# Point mutations in a minibinder against a thymidylate synthase/dCMP hydroxymethylase domain-containing protein

A phenylalanine on a loop was the most distinctive residue of the target site, which also included a nonpolar patch and several lysines and arginines. The target was a thymidylate synthase/dCMP hydroxymethylase domain-containing protein, and the starting design was a helical minibinder of 67 residues. All structures, and all judgments of whether binding rose, fell or held, were computed rather than measured.

Target sequence: MKTIKDIRDEFVLKLSNEEYVVDKTGVKTIEIVGAQFKADQDVIFGTLNTEYAERELAWYKSQSLSVNDIPEPVPEIWKKVASTTGMINSNYGWCIWSKDNYSQFENVLRELITNPDSRRAQMIYTRPSIWVDYNKEGMSDFICTTAVQYFIRENRLVTYVTMRSGDAVFGYKNDVFWQKYVADIISRRLGIICGDVIWNVASLHVYERHFYLVKDYGTRI

Starting binder sequence: DPDYDLQVAIVKEALEANGGEVKSFQELMEWLSSVSGLVSHESLDGFLKQMEDNFDELVARAREQMQ

Predicted starting complex, target first:
Amino acid sequence: MKTIKDIRDEFVLKLSNEEYVVDKTGVKTIEIVGAQFKADQDVIFGTLNTEYAERELAWYKSQSLSVNDIPEPVPEIWKKVASTTGMINSNYGWCIWSKDNYSQFENVLRELITNPDSRRAQMIYTRPSIWVDYNKEGMSDFICTTAVQYFIRENRLVTYVTMRSGDAVFGYKNDVFWQKYVADIISRRLGIICGDVIWNVASLHVYERHFYLVKDYGTRI
Amino acid sequence: DPDYDLQVAIVKEALEANGGEVKSFQELMEWLSSVSGLVSHESLDGFLKQMEDNFDELVARAREQMQ
């Protein structure tokens, strides 16, 4: 299975070969379609901002779909994605814990307790109605995480993360921080240790504004 | 243009938080990533590209609003 190092090396090669994806607005990326790898490091490129990652986690724990429940001051950039009443879809705590989204965390935990060999212990983050919900009332939030499935194998908790889209620089490090947090809770509730976290991203990409990080890495190897 | 006005407001917010100076779009993005996970949100791709393309103008307009 590929590792974070393999993913870094693949992006270095794509950048050196000028393998760009450019949209109609001129946004340029390098992209791996169908990236599957072991999330064996906390970052692909850049550095983890632990303070921000913990702030995001606290907001997920609130399960609030309202940006008005974020402790003040709320960054202005939220206005671009939130609805006219301050609502968003991508509170991942709401997705897995909320009773309104079927208490998926408790259902998955119960499944793993009663059937340790389960192949159906999946938390489903997205939904078919996202095609309607993503831009409701001025919102702009198409949930990036598709589903996360958990396995008990060799007395270890294996986490299989599926995403439709992922920014390799800013997105990965915050998303893996969240997923390790959830896996840690599950593993402790089961009395087992965490095994591998497998990352499966349909579009893993690096934006042109971050190509310098890819180049910097490439010059050290 | 409501996108432009918001872009000016974001740059103003960054200037106020950073002692009145943001020297590049890269510095703006690093600051944004420290206060919001939205910088990785693909729905912002065009919005952020506009901010990059117009960065010097946005800084000038934000500084005017701070005075």

In the starting model, the binder's first helix lay along target residues Pro75 to Lys80. Its second helix and the following loop met target Phe170, and its third helix reached target Arg164 and Tyr207. Each candidate was made from the working design, the best one up to that point.

## 1. Asp45Gln

With the Asp45Gln mutation, the binder was predicted to bind about as strongly as before. In the third helix, the aspartate had touched target Val27 and hydrogen-bonded to target Tyr207. Glutamine stayed against Tyr207 but left Val27 and bonded to target Arg209 instead, so one hydrogen bond may have compensated for the other. The working design was unchanged.

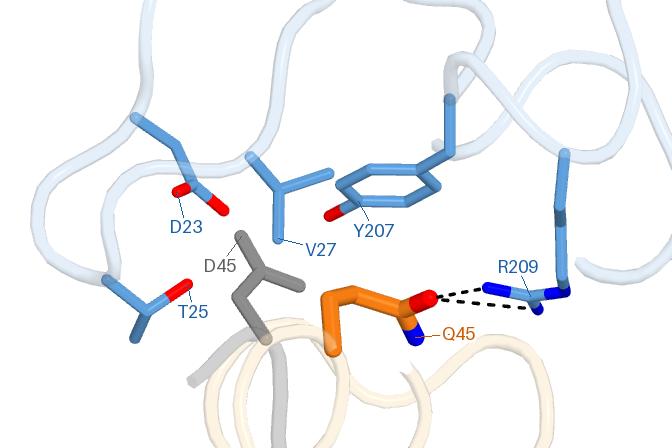
Binder Asp45Gln, with the old side chain in gray, the new one in orange, and target residues including Val27, Tyr207 and Arg209 in blue. Only one of the repeated predictions is pictured each time, with dashes for its possible hydrogen bonds; only those that persist from model to model count as bonds in the text.

## 2. Glu42Asp

Glu42Asp appeared to leave the computed affinity higher. Both acids, at the start of the third helix, formed a salt bridge with target Arg164 and a hydrogen bond with target Ser165, while binder Ala9 newly touched target Glu76. The contacts gave no clear explanation, although a shorter side chain may lose less freedom on binding. The mutation was carried forward.

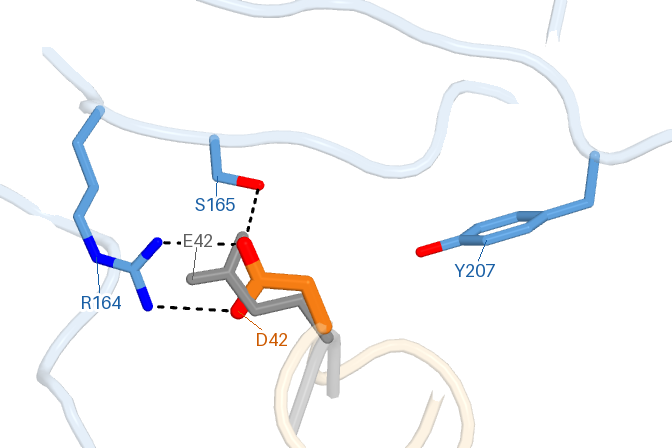
Binder Glu42Asp with target Arg164, Ser165 and Tyr207.

## 3. Ser40His

The Ser40His candidate's modelled grip on the target was looser than before. The loop serine had rested against target Asp167 and Phe170. Histidine kept both contacts and added a hydrogen bond to Asp167, but binder Glu30 lost touch with Phe170, suggesting that the ring crowded this spot. Ser40 was retained.

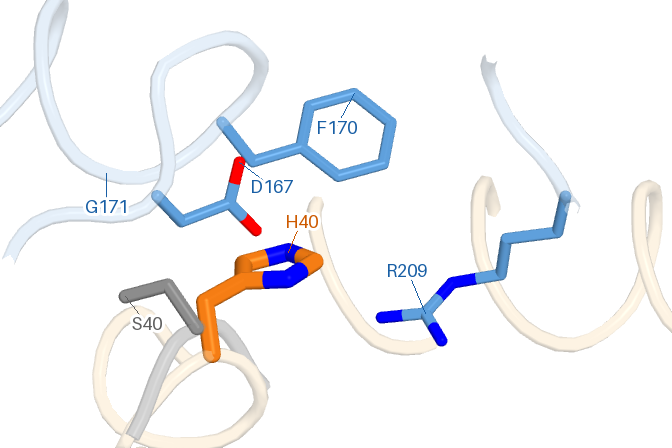
Binder Ser40His with target Asp167, Phe170, Gly171 and Arg209.

## 4. Ser33Asp

For Ser33Asp, the predicted consequence was improved binding. Serine, in the second helix, had only lain against target Phe170. Aspartate preserved that contact and formed a salt bridge with target Lys173, and this pairing of opposite charges probably supplied the gain. The candidate became the working design.

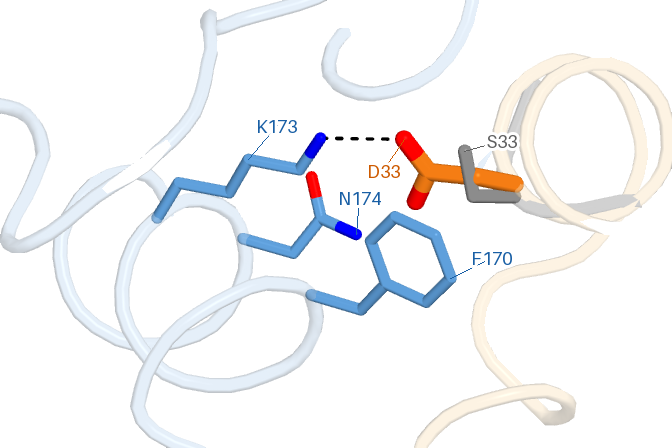
Binder Ser33Asp with target Phe170, Lys173 and Asn174.

## 5. Phe47Arg

Carrying Phe47Arg, the binder was expected to bind far less strongly. The phenylalanine, in the third helix, had leaned on target Lys80, whose long hydrocarbon stem can suit an aromatic ring. Arginine hydrogen-bonded to the Lys80 backbone but brought a positive charge close to the lysine's own. Lost packing and repulsion may both have contributed, and the candidate was dropped.

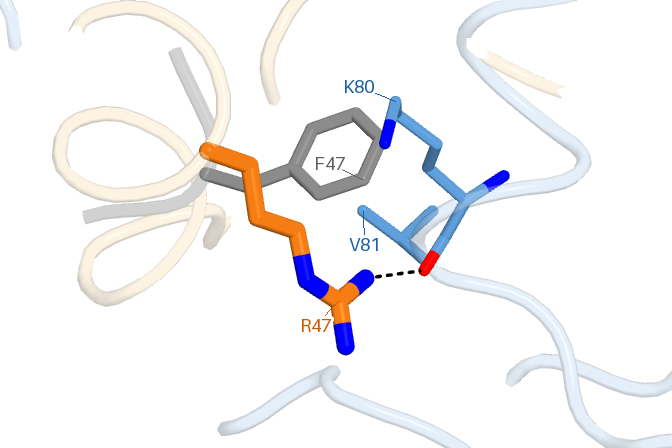
Binder Phe47Arg with target Lys80 and Val81.

## 6. Asp33Tyr

Asp33Tyr seemed to leave the predicted affinity lower. Tyrosine spread across target Asn49, Phe170, Lys173 and Asn174 and hydrogen-bonded to Asn174, but the salt bridge to Lys173 was gone. A broader neutral contact apparently could not replace the charge pair, and the working design kept Asp33.

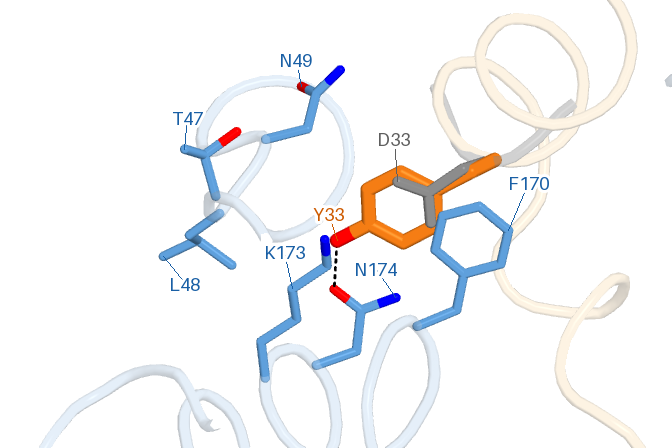
Binder Asp33Tyr with target Asn49, Phe170, Lys173 and Asn174.

## 7. Phe47Gln

The computed grip of the Phe47Gln candidate was much looser. Glutamine still touched target Lys80, but the binder shifted on the target, and binder Leu6 lost target Lys79 while binder Gln26 lost its hydrogen bond to target Tyr212. Because neutral glutamine and charged arginine both fared badly, loss of the nonpolar ring was the likelier common cause. Phe47 stayed.

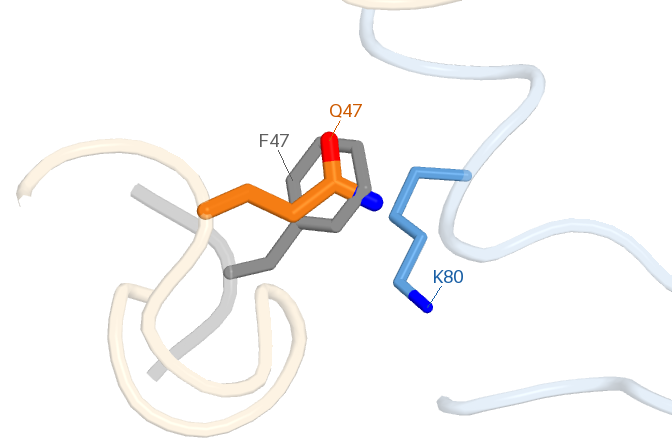
Binder Phe47Gln with target Lys80.

## 8. Val39Pro

In the case of Val39Pro, modelled binding improved. Proline kept the valine's contact with target Phe170, and its backbone gained a hydrogen bond to target Arg209. Nearby, the backbone bond to target Tyr52 passed from binder Gly37 to binder Ser36, which gave up a bond to target Trp78. Proline restricts backbone rotation and may have held this loop in a favorable shape. The mutation joined the working design.

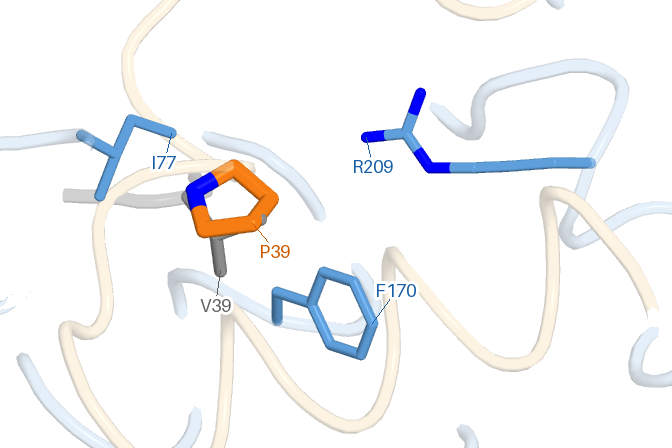
Binder Val39Pro with target Ile77, Phe170 and Arg209.

## 9. Asp33Val

With Asp33Val, the binder was predicted to bind much less strongly. Valine remained against target Phe170 but could not pair with target Lys173, and binder Glu30 and Pro39 both lost contact with Phe170. The result again pointed to the value of a negative charge here, and the mutation was discarded.

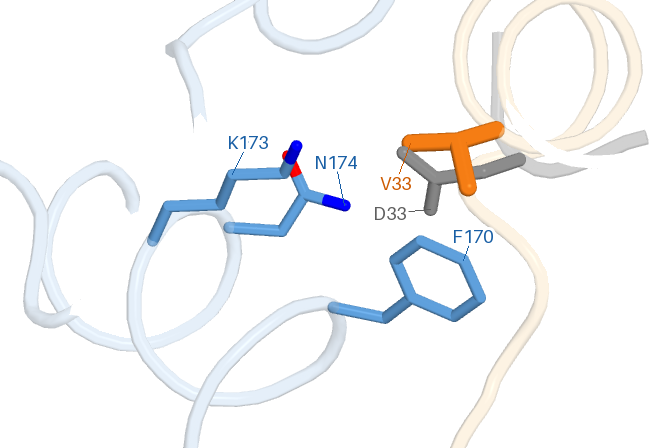
Binder Asp33Val with target Phe170, Lys173 and Asn174.

## 10. Leu6Thr

Leu6Thr appeared to leave the computed affinity far lower. From the first helix, leucine had nestled among target Glu76, Lys79 and Lys80, whereas threonine only grazed Glu76. Binder Pro39 also lost its bond to target Arg209. The shorter side chain probably could not reach the nonpolar stems of those charged residues, and Leu6 was kept.

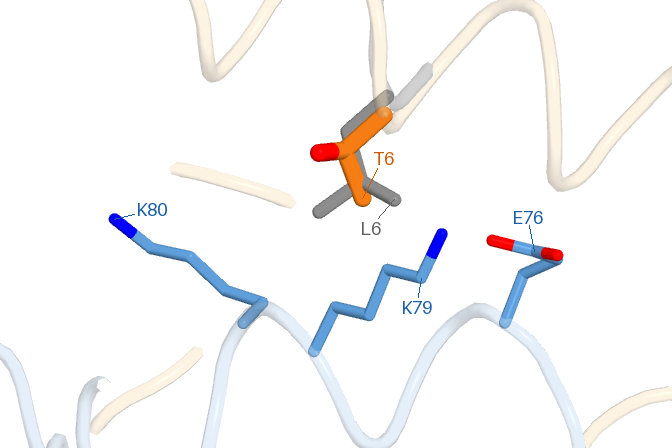
Binder Leu6Thr with target Glu76, Lys79 and Lys80.

## 11. Lys23Pro

The Lys23Pro candidate's predicted grip was about the same as before. Neither residue at this loop position made lasting contact with the target, which was consistent with the neutral result. The mutation was not carried forward.

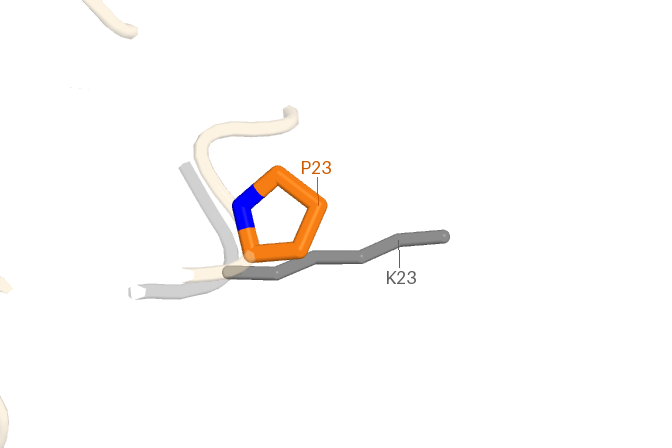
Binder Lys23Pro, with no target residue near enough to be drawn.

## 12. Met29Glu

For Met29Glu, the computed consequence was weaker binding. Methionine, in the second helix, had lain against target Phe170 and Arg209. Glutamate kept both, adding a salt bridge to Arg209 and a hydrogen bond to target His210. However, binder Pro39 lost its bond to Arg209, and binder Glu30 left Phe170. These losses, and the cost of stripping water from a carboxylate, may have outweighed the gains. Met29 remained.

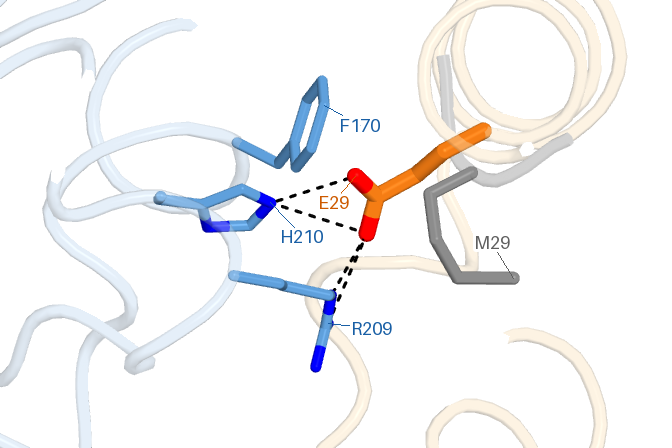
Binder Met29Glu with target Phe170, Arg209 and His210.

## 13. Leu6Val

Once mutated by Leu6Val, the binder was expected to bind far less strongly. Like threonine, valine lost target Lys79 and Lys80 and scarcely reached target Glu76. Since valine is nonpolar, the shared defect was probably a short, β-branched side chain rather than polarity. The working design was unchanged.

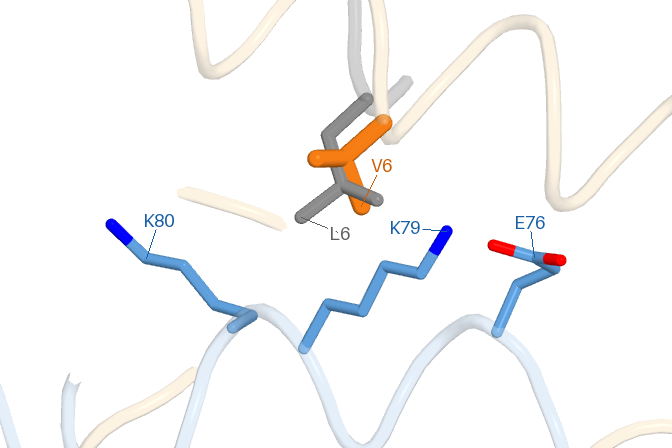
Binder Leu6Val with target Glu76, Lys79 and Lys80.

## 14. Glu13Arg

Glu13Arg seemed to leave the modelled affinity much lower. Despite the like charge of target Glu76, this first-helix glutamate had fitted against it and target Pro75, and had hydrogen-bonded to the Glu76 backbone. Arginine traded all this for a salt bridge to Glu76, while binder Val35 lost Pro75 and binder Leu38 lost target Trp78. Close fit apparently mattered more here than charge matching, and Glu13 was retained.

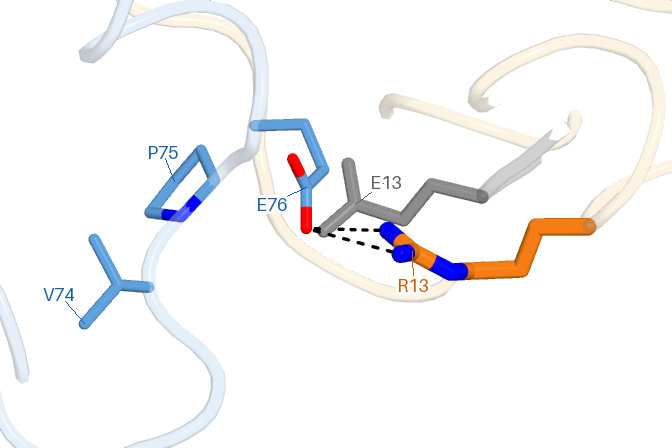
Binder Glu13Arg with target Val74, Pro75 and Glu76.

## 15. Asp33Ser

The predicted grip of the Asp33Ser candidate was far looser. The restored serine touched target Phe170 and hydrogen-bonded to target Lys173, but formed no salt bridge. Together with tyrosine and valine, it suggested that a neutral side chain was a poor partner for this lysine. Asp33 stayed in the working design.

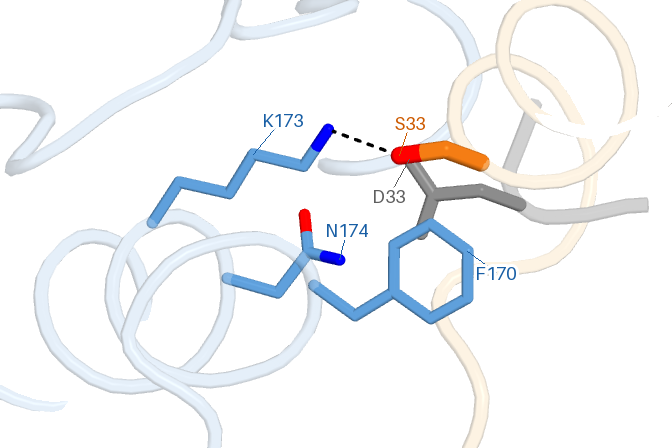
Binder Asp33Ser with target Phe170, Lys173 and Asn174.

## 16. Leu38Arg

In the case of Leu38Arg, computed binding worsened greatly. The loop leucine had sat on the nonpolar patch of target Ile77, Trp78 and Val81. Arginine kept only Trp78, and binder Pro39 lost its bond to target Arg209. A long, charged side chain presumably suited this patch poorly, and the candidate was set aside.

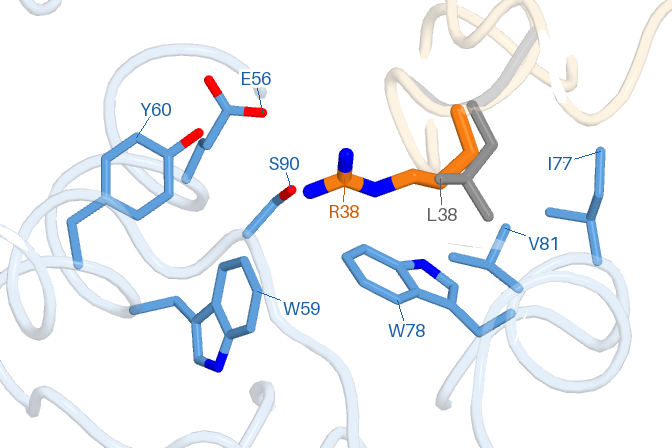
Binder Leu38Arg with target residues including Trp59, Ile77, Trp78 and Val81.

## 17. Asp45His

With Asp45His, the binder was predicted to bind less strongly. Histidine removed a like-charge approach to target Asp23 and still touched target Val27 and Tyr207. It lost the hydrogen bond to Tyr207, however, and binder Pro39 lost its bond to target Arg209. Unlike glutamine, histidine formed no substitute bond, which may explain their different outcomes. Asp45 was kept.

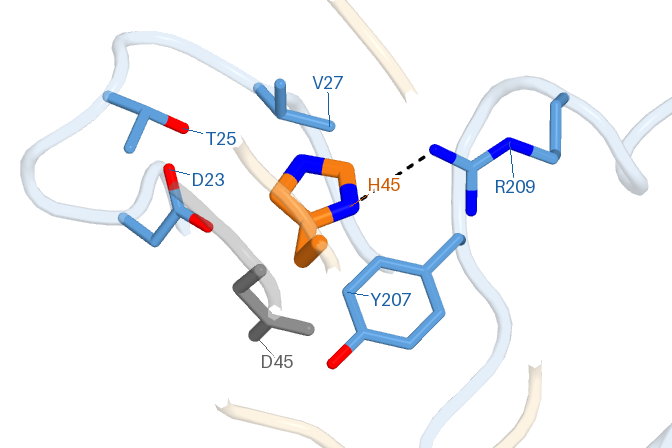
Binder Asp45His with target Asp23, Val27, Tyr207 and Arg209.

## The final design and what the target favored

The best design overall carried Ser33Asp/Val39Pro/Glu42Asp. It was predicted to bind far better than the starting design, and its interface was modelled with confidence.

Final binder sequence: DPDYDLQVAIVKEALEANGGEVKSFQELMEWLDSVSGLPSHDSLDGFLKQMEDNFDELVARAREQMQ

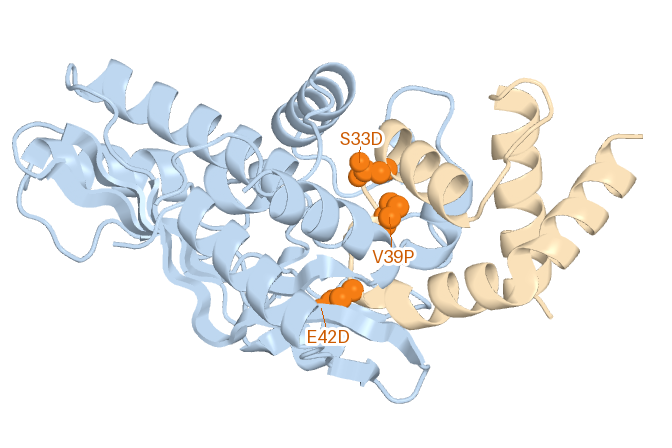
The whole final complex, with the target in pale blue, the binder in pale orange and the Ser33Asp/Val39Pro/Glu42Asp side chains as orange spheres.

The predictions favored sizeable nonpolar binder side chains along the target helix from Glu76 to Val81: leucine at positions 6 and 38 and phenylalanine at 47. Around target Phe170, they favored a binder with methionine at 29, proline at 39 and a small serine at 40. They also favored aspartates at binder positions 33 and 42, facing target Lys173 and Arg164, glutamate at 13 against the backbone of target Glu76, and a side chain at 45 that hydrogen-bonded to target Tyr207 or Arg209.

The predictions disfavored shortening binder Leu6, removing the charge at 33, enlarging 40, or placing polar or charged residues at 29, 38 or 47. Even a new salt bridge, as at binder positions 13 and 29, was disfavored when it came at the expense of existing packing and backbone hydrogen bonds.